Interviewer: The target is ATP phosphoribosyltransferase from the Fusarium fujikuroi species complex, possibly just one domain: MASLRRFSLVFYVPPASASACKTAIFKAGAGRYPGPGGYTECAWQTSGIGQFRPGDAANPAIGKVGELEETPEVRVETLIVGEETVRKAVAALKEAHPYEECPYQVYRVEDF

The starting binder is a nanobody, numbered sequentially along its chain: QVQLQESGGGLVQAGGSLRLSCAASGTTKTFFDMGWYRQAPGKEREFVATITFIGRTNYADSVKGRFTISRDNAKNTVYLQMNSLKPEDTAVYYCAVITIAFHTGRPPRVYWGQGTQVTVSS

This is the structural model for those sequences.
């Protein structure tokens, strides 16, 4: 039974799309703590600059390394209780996210 | 799944111009890079030009100053304006979409069109 595991969902998104993505995952149950009077729509976010340099592997038909790219983005982090809720939140995120390949990670939160 | 449809190829005399178009369908998303590649008979596919989702362009040395890539994000369409065409520009031209994947830990996916023939006569 996996119903009480805690996870941290982290994703990266263009600033104009951050609100829509948060709304979608909250509706799916992210950022909601169990029990009466628990907080909902809980998340942390930061605005920053994502960077990458397109490489040979990323552009195999080009065969040349690209220039350094920098783009404004928002990093969002939210806690999710329950594995089923994580699956629903990730599905909702993928649908709302502007990228074809959604940039997210899920981390299991340990109890110590 | 992203699907690509090229148009605008044809036969043209050396020194002439052509404008290629490629529309992306099968997605509502626009945040990906687009590009043009070409393949002459018996040769490997080679890079021609790319344009990022924010509009930054890159060109192969052999086409700089003669070709211009642009995109219309509202139509999800990329264009290649080819001027001062030479017989060595003769090839099948392929449209490509390159996904944004730098946070995923995986290489980007590349989606290809069917290609459009450009033939430059001397």

How does it sit?

Designer: All structures and outcomes here are computed predictions, untested by experiment. CDR1 and CDR3 meet the target's loop from His97 to Glu101, CDR3 also reaches its strands, and CDR2 forms a salt bridge to target Glu67. The framework rests against target Ala61 and Ile62. Each candidate is built from and compared with the working design, the best so far.

Interviewer: Take I100Y, in CDR3, where the isoleucine lies against target Tyr99.

Designer: That is a predicted loss. The tyrosine gives up that contact and only grazes target Phe52 and Glu101, so the ring probably fits less well.

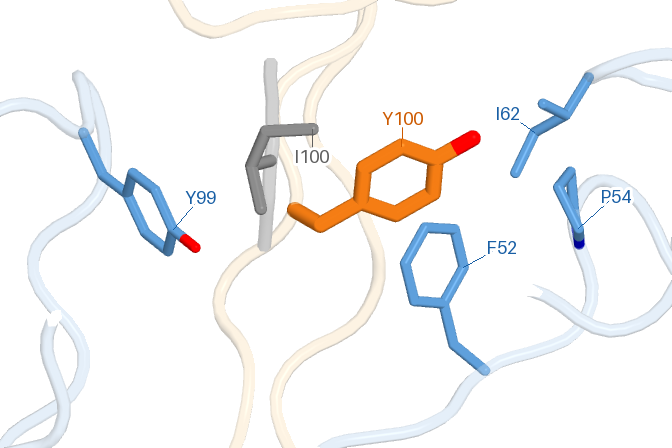
I100Y near target Phe52 and Tyr99, with the old side chain gray, the new one orange and target residues blue. These views use one predicted model apiece and draw its polar contacts as dashes; the discussion ignores those that don't recur across predictions.

Interviewer: What about F31A with T52K? In CDR1, Phe31 touches target Pro14, Pro98 and Tyr99; in CDR2, Thr52 skims target Glu69.

Designer: A large predicted gain makes this the working design. Ala31 keeps Pro98 and Tyr99, while Lys52 forms a salt bridge to Glu69. The binder repositions, and its Arg56 leaves Glu67, also pairing with Glu69. Charge matching plausibly helps, but the changes' shares cannot be separated.

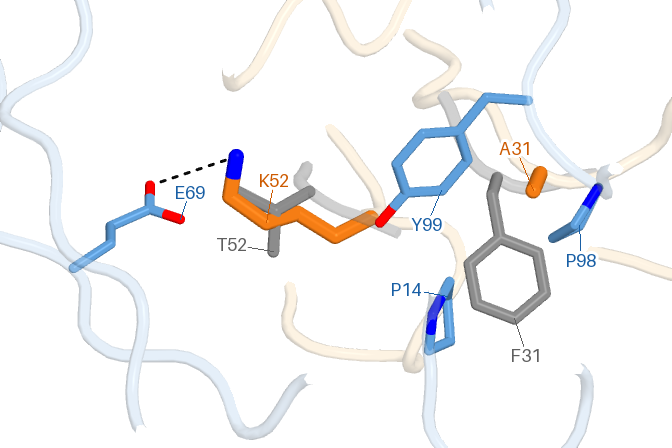
F31A and T52K with target Pro14, Glu69, Pro98 and Tyr99.

Interviewer: And K52T with P108S? The lysine pairs with target Glu69, and the CDR3 proline touches target Ala57.

Designer: The prediction is a loss. Thr52 still touches Glu69, and Ser108 brushes target Asn59. The binder moves, both salt bridges to Glu69 go, and its own Asp33 comes near that acid. Repulsion may contribute, as may losing proline's stiffness.

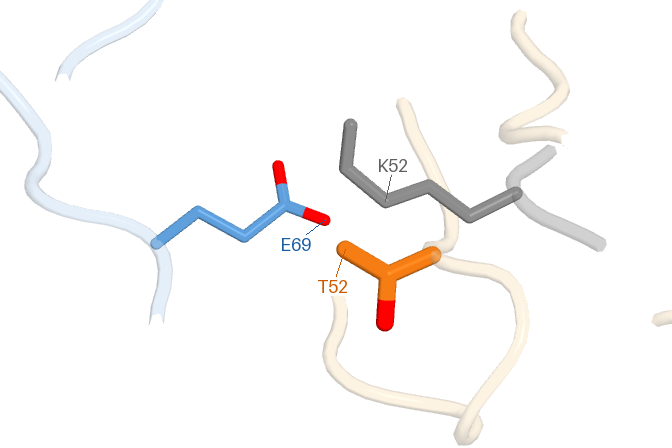
K52T beside target Glu69.

Interviewer: How does A101I fare, replacing a CDR3 alanine that just reaches target Glu101?

Designer: It brings a predicted loss. Isoleucine makes no better contact, and binder Thr99 loses its hydrogen bond to Glu101, perhaps because the bulk disturbs the loop.

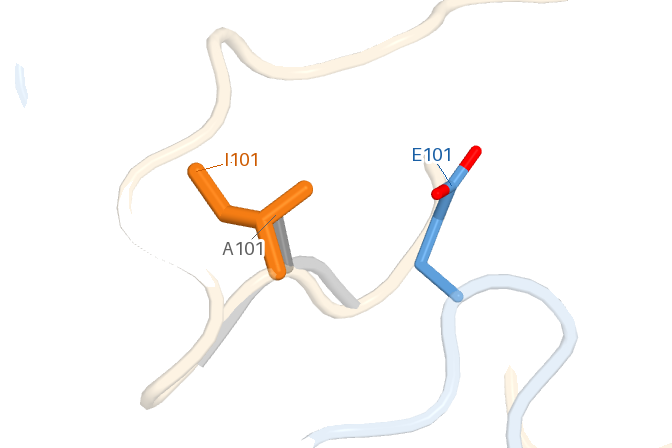
A101I beside target Glu101.

Interviewer: Consider R56Y with I100V. The CDR2 arginine bridges to target Glu69, and Ile100 meets target Tyr99.

Designer: Together they give a predicted loss. Val100 retains Tyr99, but Tyr56 finds no lasting partner and the binder shifts. The missing salt bridge is a plausible cause, though the smaller valine may also matter.

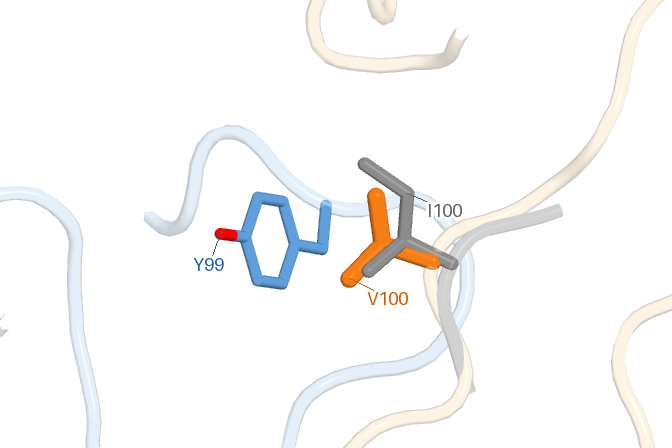
I100V beside target Tyr99.

Interviewer: What happens with H103V? This CDR3 histidine nestles against target Tyr12, Glu73 and Pro103, hydrogen-bonding to Glu73.

Designer: The predicted loss is large, and the binder can no longer be placed reliably. Valine has neither a flat ring nor side-chain hydrogen bonding, and this site probably needs one or both.

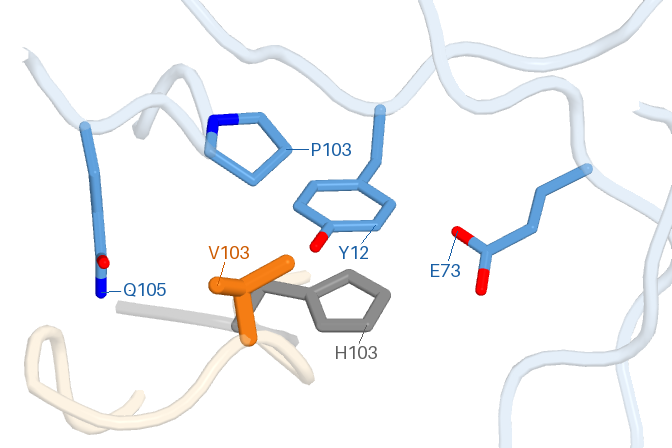
H103V with target Tyr12, Glu73, Pro103 and Gln105.

Interviewer: Now K52R with T99I. Lys52 pairs with target Glu69; Thr99, in CDR3, touches and hydrogen-bonds to target Glu101.

Designer: This candidate suffers a large predicted loss. Arg52 preserves the salt bridge, while Ile99 contacts target Glu100 and Glu101 without the hydrogen bond. A greasy group between acids seems the likelier problem, but neither change is isolated.

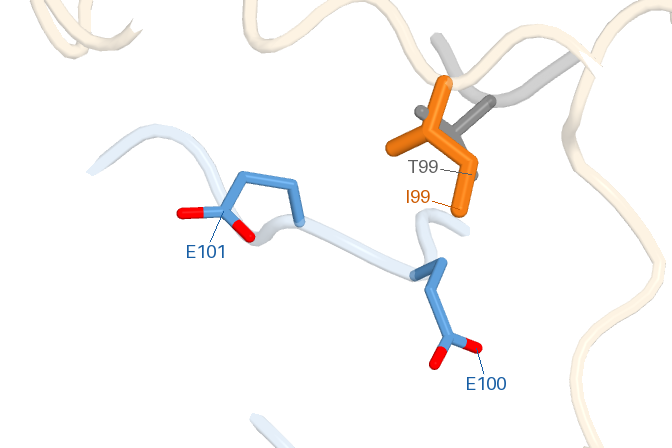
T99I with target Glu100 and Glu101.

Interviewer: And K29T with T104K? In CDR1, Lys29 hydrogen-bonds to the backbone of target Lys94, Glu95 and His97 and lies along Tyr99 and Glu100. In CDR3, Thr104 grazes target Glu101.

Designer: A large loss is predicted, with no dependable placement. Lysine's amine suits the exposed carbonyls at the end of the target's helix, and threonine is probably too short to reach them. The new Lys104 could also contribute.

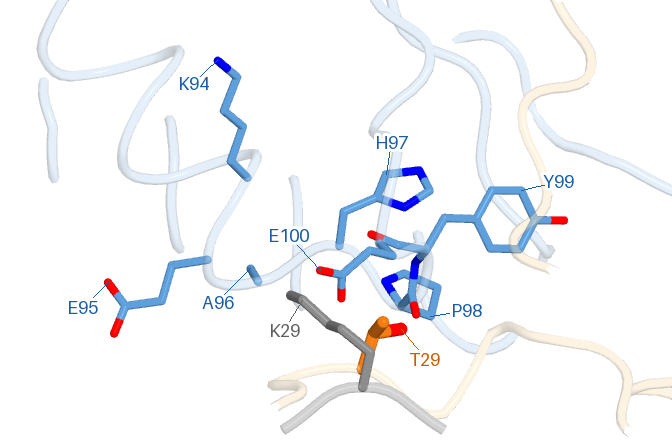
K29T, laid onto the earlier design's pose, with target Lys94 through Glu100.

Interviewer: What of M34W, at a CDR1 methionine with no regular target contact?

Designer: It gives a predicted gain and is carried forward. Tryptophan also stays off the target, but binder Phe32 now meets target Glu100, and binder Phe53 meets target Tyr99. The larger side chain may support the loops from within.

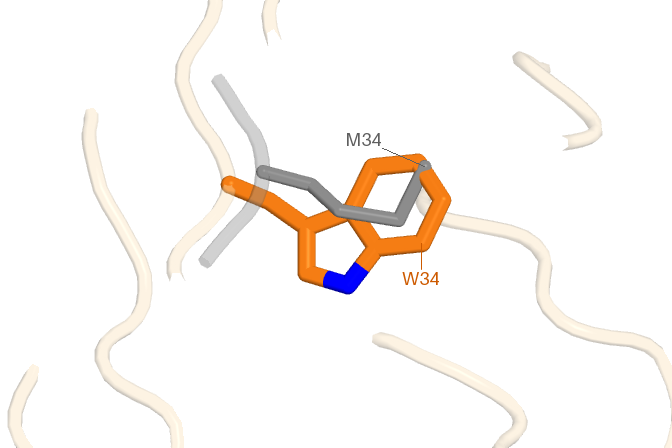
M34W, with no target residue close enough to be drawn.

Interviewer: Take T99S, where the threonine touches target Glu100 and Glu101 and hydrogen-bonds to the latter.

Designer: The result is a predicted loss. Serine keeps the hydrogen bond but loses the snug contacts. Alongside the isoleucine candidate, this suggests that both threonine's hydroxyl and its methyl are useful.

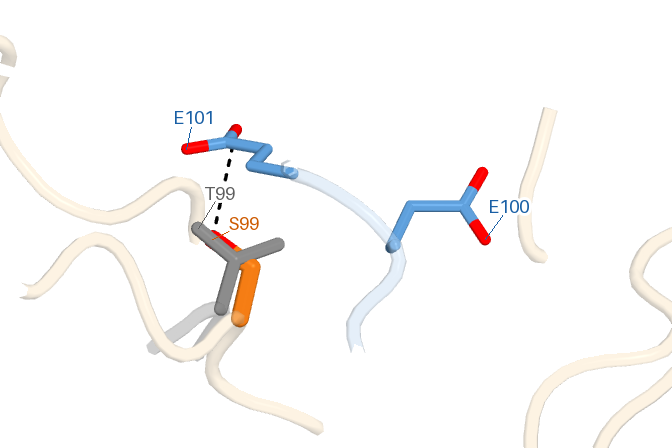
T99S with target Glu100 and Glu101.

Interviewer: How about T30S with F102N? Thr30 in CDR1 brushes target Pro98, and Phe102 in CDR3 covers target Gly50, Gln51 and Phe52.

Designer: They produce a large predicted loss. Ser30 behaves much as before, but Asn102 leaves that strand for target Pro103, and binder His103 loses close contact with target Glu73 and Pro103. Losing hydrophobic cover probably matters most, though the changes come together.

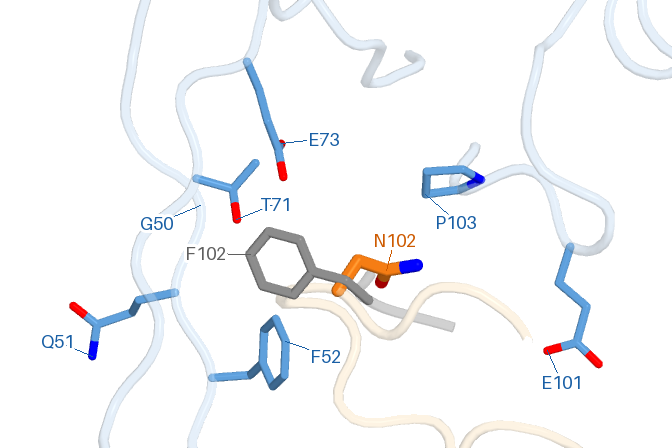
F102N with target Gly50, Gln51, Phe52 and Pro103.

Interviewer: What do T104I and P108K do? These CDR3 residues rest on target Glu101 and Ala57, respectively.

Designer: They amount to a predicted loss. Ile104 adds target Pro103, while Lys108 holds on to nothing. Both candidates replacing the proline fall short, hinting that it shapes the loop, but each carries a second change.

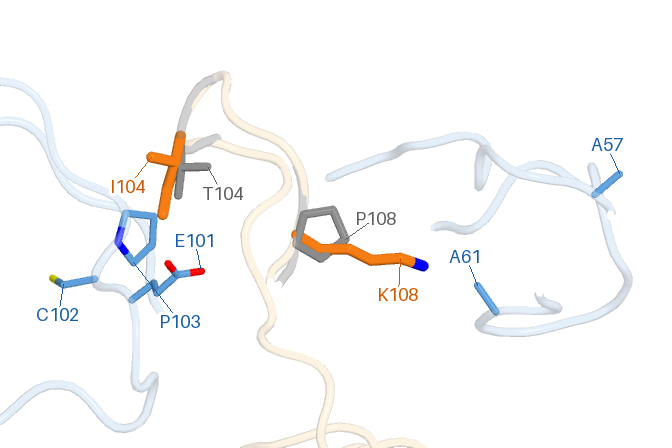
T104I and P108K with target Ala57, Glu101 and Pro103.

Interviewer: And K29L, at the lysine bonded to the backbone of target Lys94, Glu95 and His97?

Designer: Here the predicted loss is large, and the placement becomes uncertain. This isolates the position: leucine offers a hydrocarbon chain but no amine, so those backbone bonds look central.

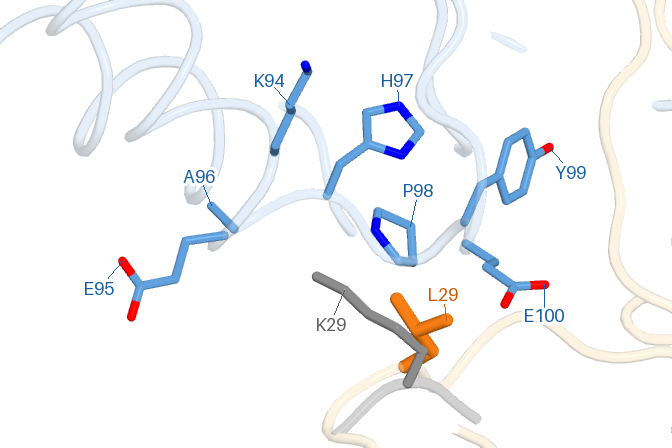
K29L with target Lys94 through Glu100.

Interviewer: Consider I98K, where the CDR3 isoleucine lightly touches target Ala57 and Ala58.

Designer: A predicted loss follows. Lysine reaches target Ile62, but binder Arg56 loses its salt bridge and binder Thr99 its hydrogen bond. A charge may be ill suited to this nonpolar patch.

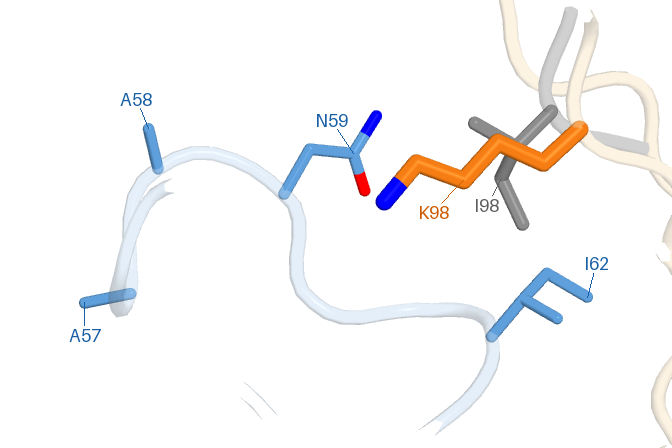
I98K with target Ala57, Ala58, Asn59 and Ile62.

Interviewer: What about F102I, at the phenylalanine covering target Gly50, Gln51 and Phe52?

Designer: That is a predicted gain, and it joins the working design. Isoleucine keeps all three contacts, and binder Ile98 settles against target Ile62. The site seems to need hydrophobic cover, which need not be aromatic.

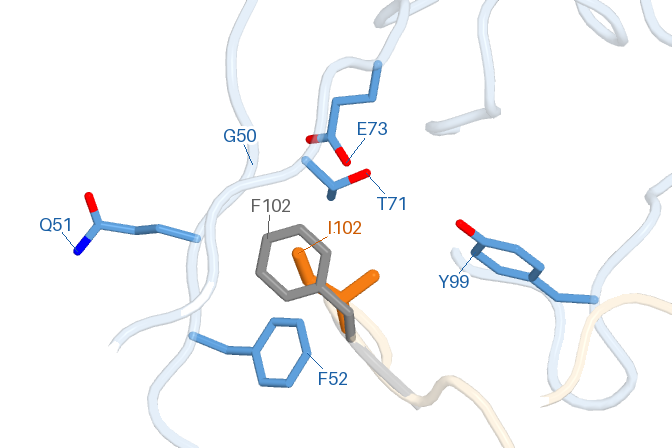
F102I with target Gly50, Gln51 and Phe52.

Interviewer: And T50I, where the CDR2 threonine touches target Ile62?

Designer: The prediction is essentially level, so the threonine stays. Ile50 loses that contact and binder Arg56 its salt bridge, but new contacts with target Ala57, Ala58 and Asn59 may compensate.

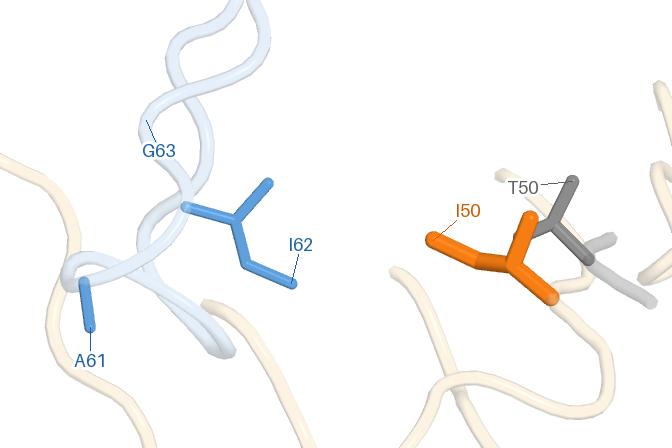
T50I with target Ala61, Ile62 and Gly63.

Interviewer: Which design comes out best?

Designer: The one carrying F31A, M34W, T52K and F102I, a large predicted gain over the start, with a confidently modelled interface: QVQLQESGGGLVQAGGSLRLSCAASGTTKTAFDWGWYRQAPGKEREFVATIKFIGRTNYADSVKGRFTISRDNAKNTVYLQMNSLKPEDTAVYYCAVITIAIHTGRPPRVYWGQGTQVTVSS

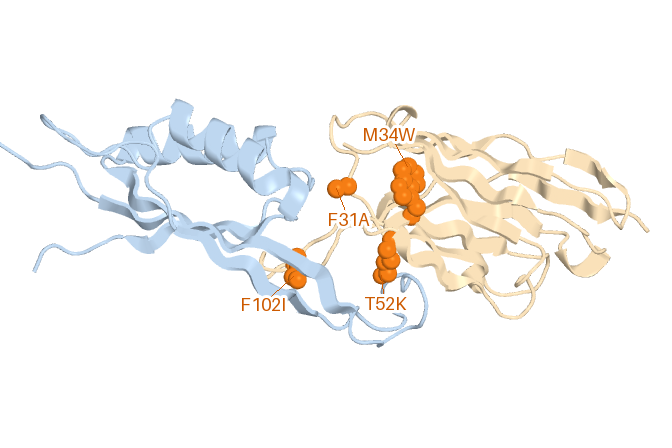
The final complex, target pale blue and binder pale orange, with side chains that differ from the start as orange spheres.

Interviewer: So what does this target want from a binder?

Designer: The predictions favor Lys29 reaching the backbone at the target's helix end, and His103 set against target Tyr12, Glu73 and Pro103. They favor positive charges at binder positions 52 and 56 facing target Glu69, and threonine at 99 beside target Glu101. Isoleucine suits binder position 100, against target Tyr99, and 102, over the target's Gly50 to Phe52 strand. Tryptophan at 34 appears to help indirectly, and alanine suffices at 31.

They argue against replacing Lys29 or His103 with nonpolar residues, adding bulk at binder positions 100 or 101, and putting lysine at 98. Less certainly, they discourage a polar residue at 102 and the removal of Pro108.